User: An aspartate sits in a loop just past a histidine-rich stretch of helix in chorismate mutase from Uabimicrobium amorphum. What does an antibody Fv need at this site?

Target: MEPSKKMDRLESLRSQIEKVNGDILGLLNQRIALSLQIADIKKQQGVEFFDPAREKHMLDHLKEHNDGPLSAQMLEQIFREIFHVSRTCMQKKFE

Starting Fv: VH: EVQLVQSGAEVKKPGASVKVSCKASGYTFTDYRMSWVRQAPGQRLEWMGYINPLYGITKYNEKFTGRVTITRDTSASTAYMELSSLRSEDTAVYYCARVNGLYYNIFDHALAYWGQGTLVTVSS VL: DIQMTQSPSSLSASVGDRVTITCRASQDIYKLLNWYQQKPGKAPKLLLYYASKLQSGVPSRFSGSGSGTDYTLTISSLQPEDFATYFCQQTYKSPFTFGGGTKVEIK

A model of the two together, with the target as the first chain:
Amino acid sequence: MEPSKKMDRLESLRSQIEKVNGDILGLLNQRIALSLQIADIKKQQGVEFFDPAREKHMLDHLKEHNDGPLSAQMLEQIFREIFHVSRTCMQKKFE
Amino acid sequence: EVQLVQSGAEVKKPGASVKVSCKASGYTFTDYRMSWVRQAPGQRLEWMGYINPLYGITKYNEKFTGRVTITRDTSASTAYMELSSLRSEDTAVYYCARVNGLYYNIFDHALAYWGQGTLVTVSS
Amino acid sequence: DIQMTQSPSSLSASVGDRVTITCRASQDIYKLLNWYQQKPGKAPKLLLYYASKLQSGVPSRFSGSGSGTDYTLTISSLQPEDFATYFCQQTYKSPFTFGGGTKVEIK
């Protein structure tokens, strides 16, 4: 394969990753928006935002149905950060 | 029209192996998990495992103690289930079944489409 | 393994009857429960998934409900073609276990 065609393949893959990044960003913001609606309900009910049993359930279900190539360990690392960021957003809404 | 067509009935002796095929048509083979389920006469259905045909990743019911192997040939749109070290208790109808939703839809993994079944009889 | 317990194991009913079948899981399965119908010599047929969602082509007389560990399949008005064995299955955690079945017979 010509060197310029290898560079074209690399650029194509990079462009595909950037498109995927946009989709991920959209989904993360949708998830945050839902979390903020949940925060409103929890605030009205006087319930704490952190629900470790629910977070464990969500994580266990994701791991159970994960067909890769993402490992269970990497999946857990990513979603724990998503959960943490979500809790931070919920708390900040009422500061 | 999703179709799953399985290989024919088998008669085996204890200690042998059996390999059942399941040819899929009418959909994109790599988009959906393929599961294997068996049913001994008069008994409940028993989930054996599945394959994600895109990546070749499998998950097994550990009851079979490593005796089951699920594989696929994506170019032939065909899944296979091999059960080794057969016992008389393995006499059953073996089904392949495709899940309802796309493999990444973690809420829709019910078994919507079934093969016709393959009777495997294990007798001495 | 998550144990799935169905009750009753069998029942007799007349055409037009309301039939209720229950399935209990040994732990919370978060509504990841499916219902199947099976007639003798035939592969199972999916009726409901995610506890209450009706599969395409399944008559609306079939409905499902439940959460946590307790789930119910209801046939609102039993028809002649509904004589079969019904199974639940959980798909929350592998192995994806089935219930023991409920045989519905004509009275």

Expert: The structures and outcomes here are computed, so they are plausible predictions that no measurement has verified. Binder residues carry VH or VL, and the rest are the target's. Numbering is sequential along each chain, not by an antibody scheme.

User: VH I106 rests against H61 and H65. Give me a call on VH I106Y: keep, cut, or indifferent?

Expert: Indifferent; predicted binding is flat, so the starting design remains the baseline, the best so far. Tyrosine leaves H61, touches H65, N66 and D67, and hydrogen-bonds to H65 through its backbone, perhaps an even trade.

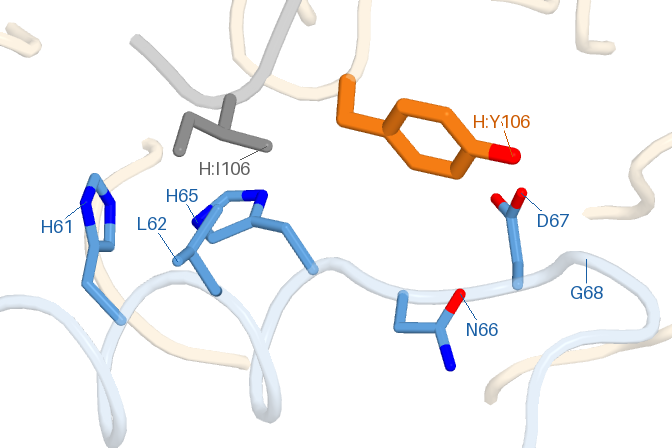
VH I106Y near H61, H65, N66 and D67, with the old side chain gray, the new orange and the target's residues blue. Throughout, dashed lines are the polar contacts of just the one model drawn; the discussion ignores those that don't recur across predictions.

User: VH H109 grazes H65. With VH H109S, would binding get stronger?

Expert: No, it is expected to stay about the same. Serine also grazes H65, so neither seems to contribute much.

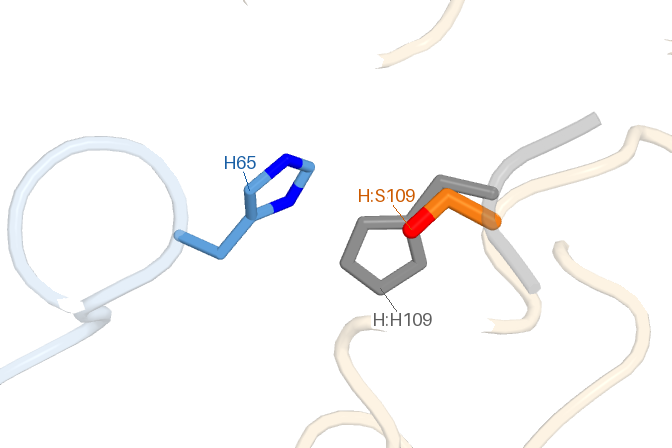
VH H109S beside H65.

User: VH R33 salt-bridges D67 and bonds to H65's backbone, while VH Y50 and N52 hydrogen-bond to D67. Do VH R33P, Y50S and N52R together gain affinity?

Expert: No, predicted affinity drops sharply, and no reliable pose emerges. Dismantling the network around the carboxylate is the likely cause, though no single change can be blamed.

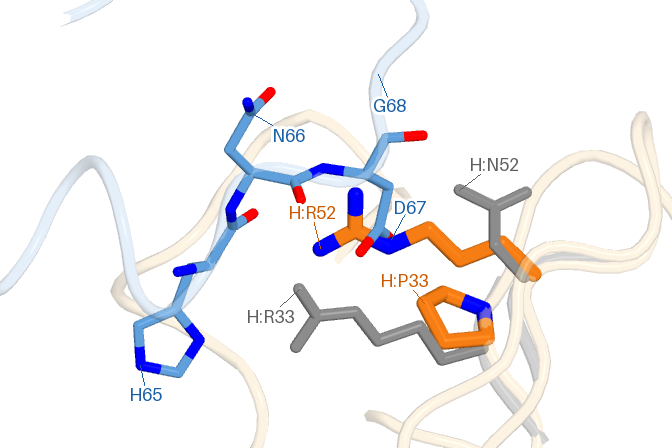
VH N52R and R33P laid onto the earlier pose, near H65 and D67.

User: VH K59 salt-bridges E64. Your call on VH K59Y?

Expert: Cut; modelled binding worsens. The pose is uncertain, but neutral tyrosine presumably cannot replace the charge pair.

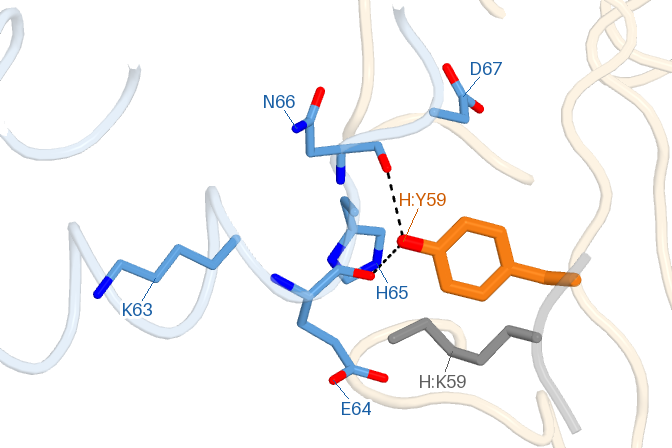
VH K59Y near E64 and D67.

User: VH R33 holds D67 and H65, VH I106 meets H61 and H65, and VL Y30 leans on H57. Would VH R33L, VH I106L and VL Y30F strengthen binding?

Expert: No, it is predicted to weaken greatly, with no dependable pose. Losing arginine's salt bridge is my suspect, but this step doesn't isolate it.

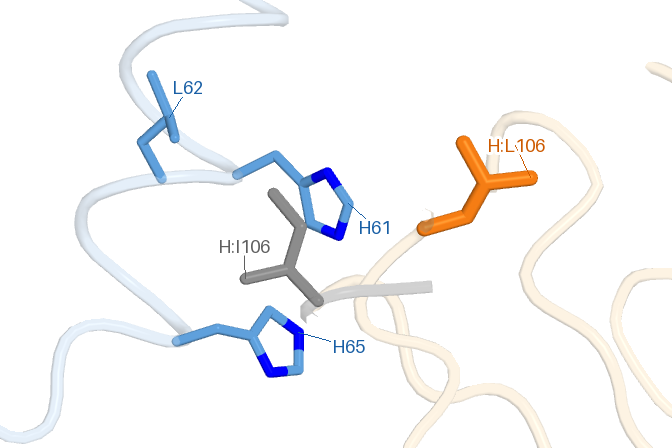
VH I106L laid onto the earlier pose, near H61, L62 and H65.

User: VH Y103 brushes D67. Is VH Y103H a gain-of-affinity change?

Expert: Yes, predicted affinity improves, and this becomes the baseline. Histidine makes no lasting contact with the target, so the contacts don't explain the gain.

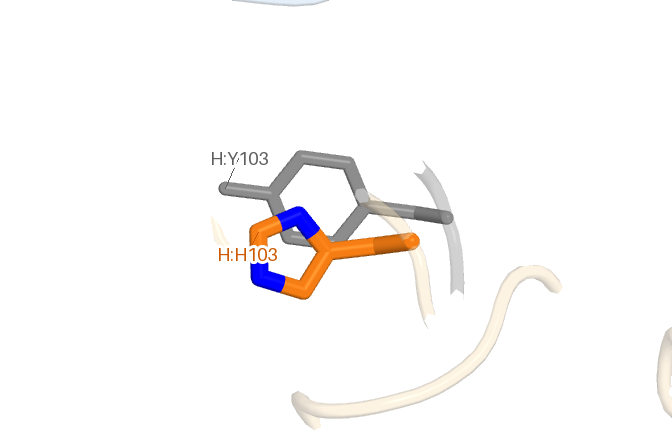
VH Y103H, with the old binder laid onto the new pose and no target residue close enough to draw.

User: VL L32 now only skims H61. Keep, cut, or indifferent on VL L32E?

Expert: Keep; computed binding improves, giving a new baseline. Glutamate hydrogen-bonds to H61, while the backbone of VL Y92 loses its bond there. A carboxylate probably suits the polar imidazole better than leucine does.

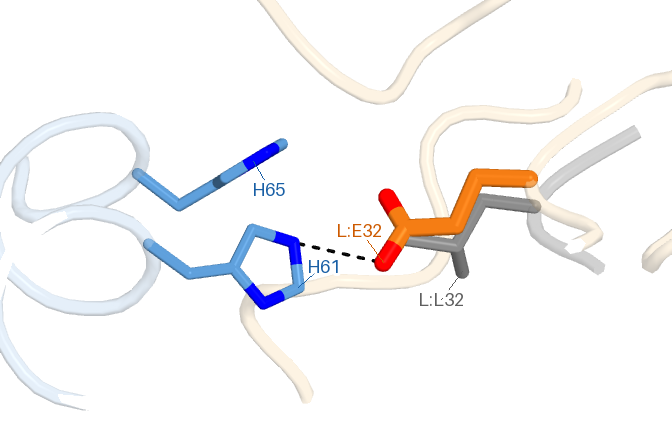
VL L32E near H61 and H65.

User: VH F107 lies against H61, L62 and H65, VL Y30 meets H57, and VL F96 grazes H65. Would VH F107L, VL Y30R and VL F96L tighten binding?

Expert: No, it is expected to weaken instead. VH L107 only brushes H61 and VL L96 loses touch, although VH I106 and H109 pick up helix contacts. VL R30 hydrogen-bonds to H57 but approaches the positive R54. Lost aromatic packing and repulsion may both contribute.

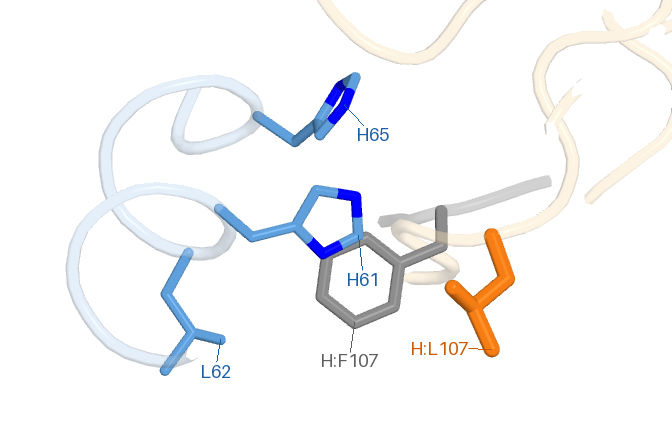
VH F107L near H61, L62 and H65.

User: VH Y55 covers G68 and P69. Does VH Y55F gain affinity?

Expert: No, predicted affinity is essentially unchanged, and the baseline stands. Phenylalanine covers the same residues, suggesting the hydroxyl is dispensable.

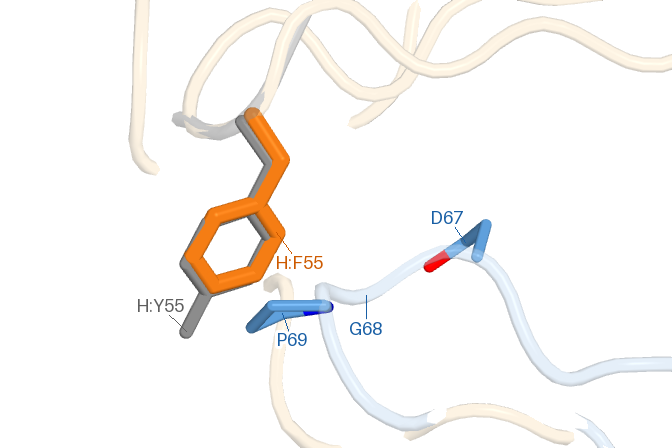
VH Y55F beside G68 and P69.

User: VH V99 has no regular target contact. Your call on VH V99P?

Expert: Indifferent; modelled binding is flat. Proline also stays clear, while H65 swaps a hydrogen bond from VL T91's backbone for one from VH H109, possibly cancelling out.

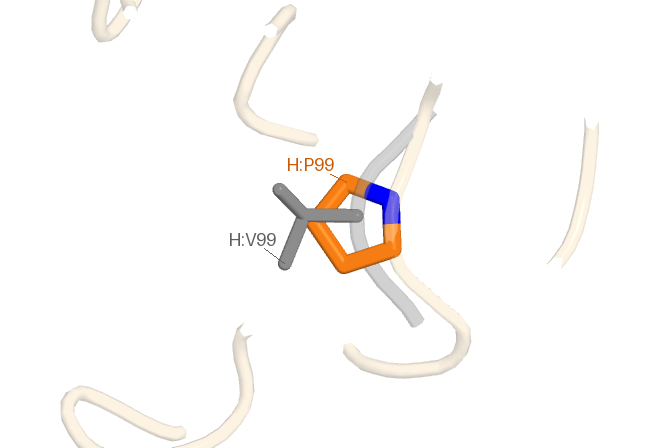
VH V99P, with no target residue close enough to draw.

User: VH Y55 covers G68 and P69, VH I57 touches D67 and G68, and VH H109 grazes H65. With VH Y55F, I57R and H109Y, would binding strengthen?

Expert: No, it weakens in the prediction. VH F55 keeps its contacts, VH R57 bonds to G68's backbone, and VH Y109 bonds to and presses against H65. However, VH F107 loses L62 and H65, and VL T91 loses its H65 bond. The bulkier tyrosine may displace better partners.

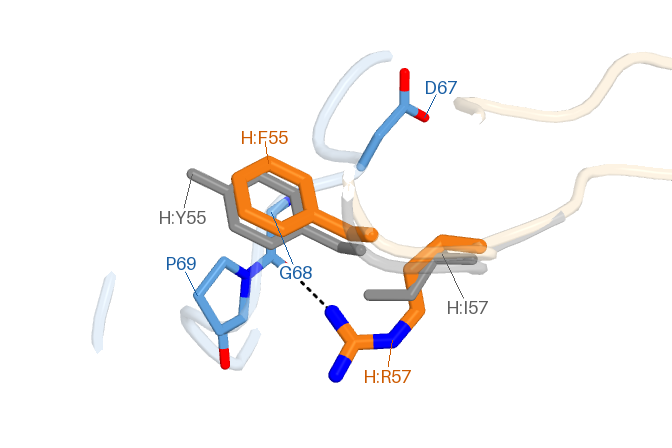
VH I57R and Y55F near D67, G68 and P69.

User: VL Y92 touches H57 and H61 and bonds to H57 and H65, VL S94 hydrogen-bonds to E64, and VH Y55 covers G68 and P69. Do VL Y92H, VL S94K and VH Y55F gain affinity?

Expert: Yes, predicted affinity improves, and all three enter the baseline. VL K94 salt-bridges E64 and bonds to its backbone, a bond VH K59 gives up as it settles against D67. VL H92 releases H57 but keeps H61 and H65, and VH F55 packs as before. The new charge pair is a plausible cause, though it isn't isolated.

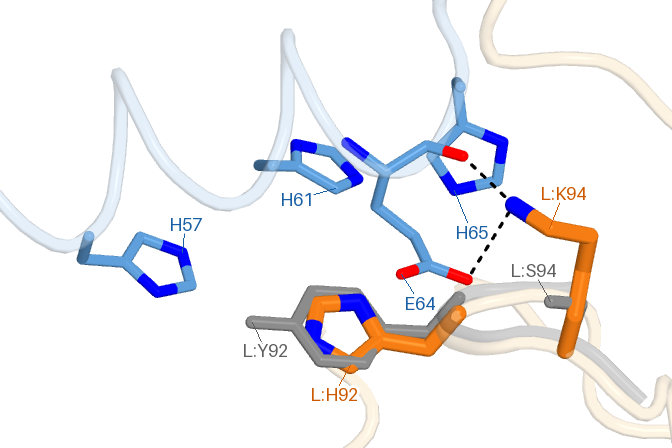
VL Y92H and S94K near H57, H61, E64 and H65.

User: VH F107 spans H61, L62 and H65. Keep, cut, or indifferent on VH F107W?

Expert: Cut; computed binding worsens. Tryptophan touches the same residues, so the contacts leave this unexplained, though its larger ring may fit less well.

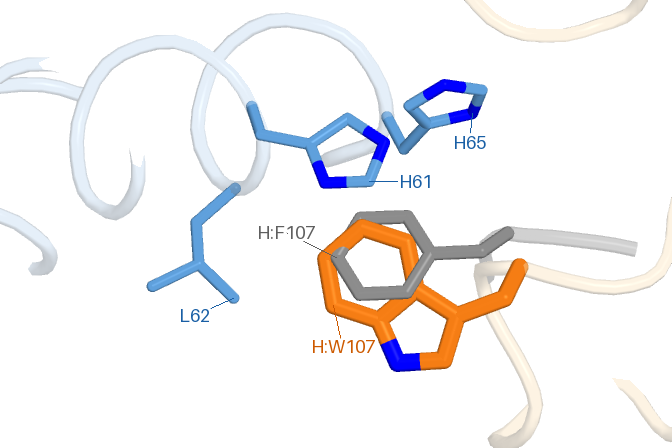
VH F107W near H61, L62 and H65.

User: VH V99 still sits clear of the target. Would VH V99P strengthen binding on this baseline?

Expert: No, predicted binding stays about the same. Proline makes no stable contact, H65 again trades VL T91 for VH H109, and VH R33 gains a bond to H65's backbone without evident benefit.

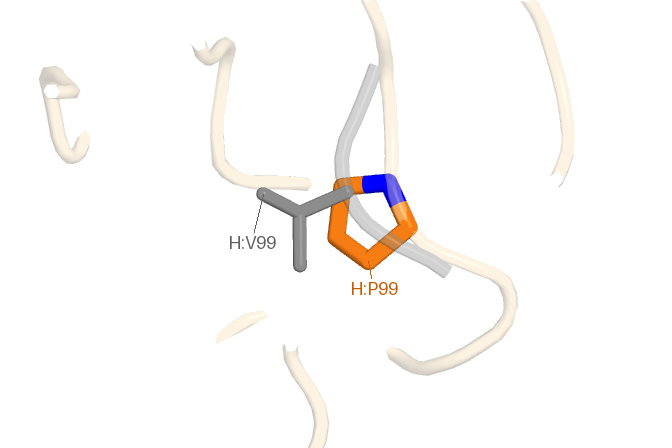
VH V99P, with no target residue within drawing range.

User: Back to VH F107, against H61, L62 and H65. Is VH F107L alone a gain-of-affinity change?

Expert: No, it reduces modelled affinity. Leucine merely skims H61, and VL H92 loses its packing there. VH I106 takes up H61 and L62, but apparently cannot replace a flat ring.

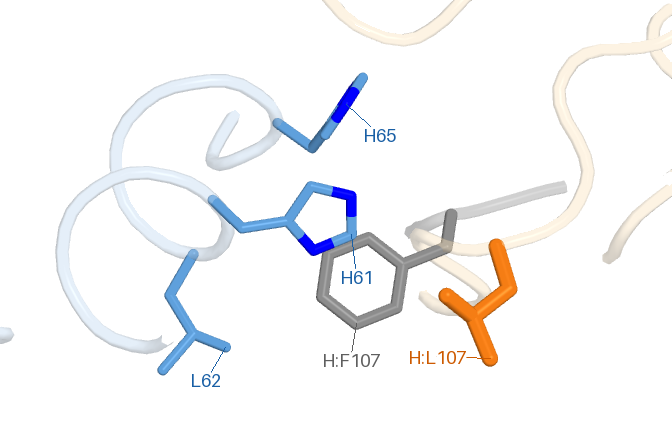
VH F107L beside H61, L62 and H65.

User: VH T58, VH H103 and VL K53 all lack lasting target contacts. Your call on VH T58A, VH H103Y and VL K53T?

Expert: Indifferent; predicted binding is flat, and the baseline holds. Only VH Y103 reaches the target, brushing D67. Restoring it costs nothing evident in this company, so histidine's earlier advantage may depend on context.

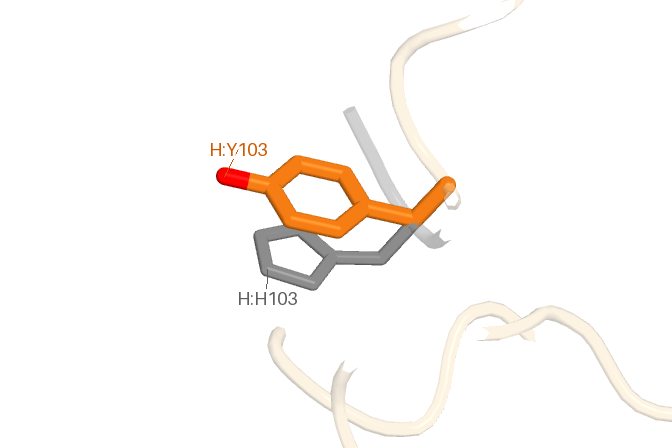
VH H103Y, with no target residue near enough to show.

User: VH Y50 and N52 hydrogen-bond to D67, and VH F107 spans H61, L62 and H65. Would VH Y50N, N52Y and F107R make binding stronger?

Expert: No, it is expected to weaken severely, and no trustworthy pose appears. Disturbing the loop's hydrogen bonds and the helix packing together probably removes too much support.

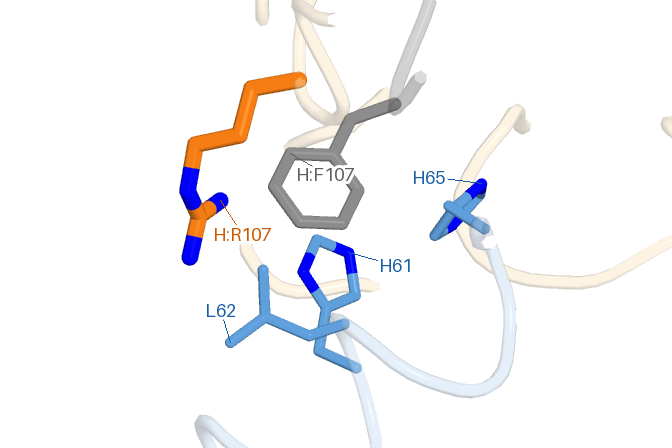
VH F107R near H61, L62 and H65.

User: VH F55 rests on G68 and P69. Does VH F55K gain affinity?

Expert: No, predicted affinity falls. Lysine finds no steady partner, VH N52 and K59 lose packing against D67, and VH I57 leaves G68. The ring likely helps seat its whole loop.

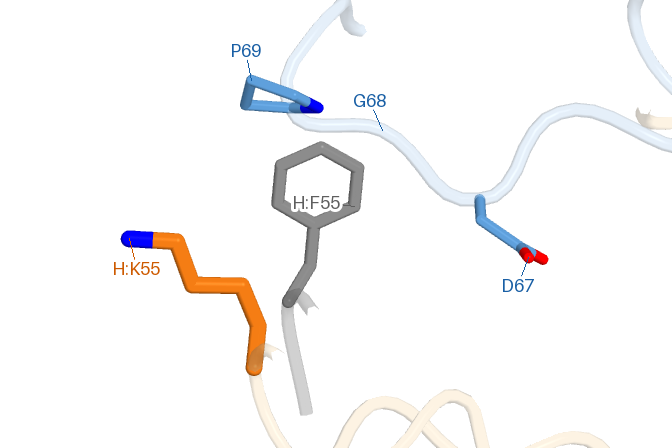
VH F55K near D67, G68 and P69.

User: Which design is best overall?

Expert: The one carrying VH Y55F and Y103H with VL L32E, Y92H and S94K. Its predicted binding is far better than the start's, with moderate confidence in the interface.

Its sequence: VH: EVQLVQSGAEVKKPGASVKVSCKASGYTFTDYRMSWVRQAPGQRLEWMGYINPLFGITKYNEKFTGRVTITRDTSASTAYMELSSLRSEDTAVYYCARVNGLHYNIFDHALAYWGQGTLVTVSS VL: DIQMTQSPSSLSASVGDRVTITCRASQDIYKELNWYQQKPGKAPKLLLYYASKLQSGVPSRFSGSGSGTDYTLTISSLQPEDFATYFCQQTHKKPFTFGGGTKVEIK

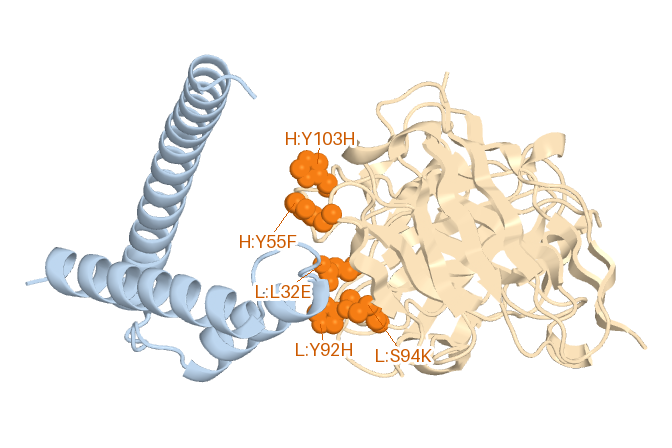
The final complex, with the target pale blue, the binder pale orange and side chains that differ from the start as orange spheres.

User: What does this target want from a binder?

Expert: On the loop, the predictions favor a positive charge and hydrogen-bond donors around D67, supplied by VH R33, Y50 and N52, although these are changed only in groups. G68 and P69 suit an aromatic ring at VH 55, with or without a hydroxyl.

On the helix, they favor phenylalanine at VH 107 across H61, L62 and H65, glutamate at VL 32 for H61, and lysine near E64, first from VH 59 and later from VL 94. The backbones of VL 91 and 92 hold H65. Histidine at VH 103 helps in one setting, for no visible reason.

They argue against stripping D67 of its partners, putting leucine or tryptophan at VH 107, lysine at VH 55, or tyrosine at VH 59 while that position pairs with E64. Be wary, too, of adding hydrogen bonds at the expense of existing packing.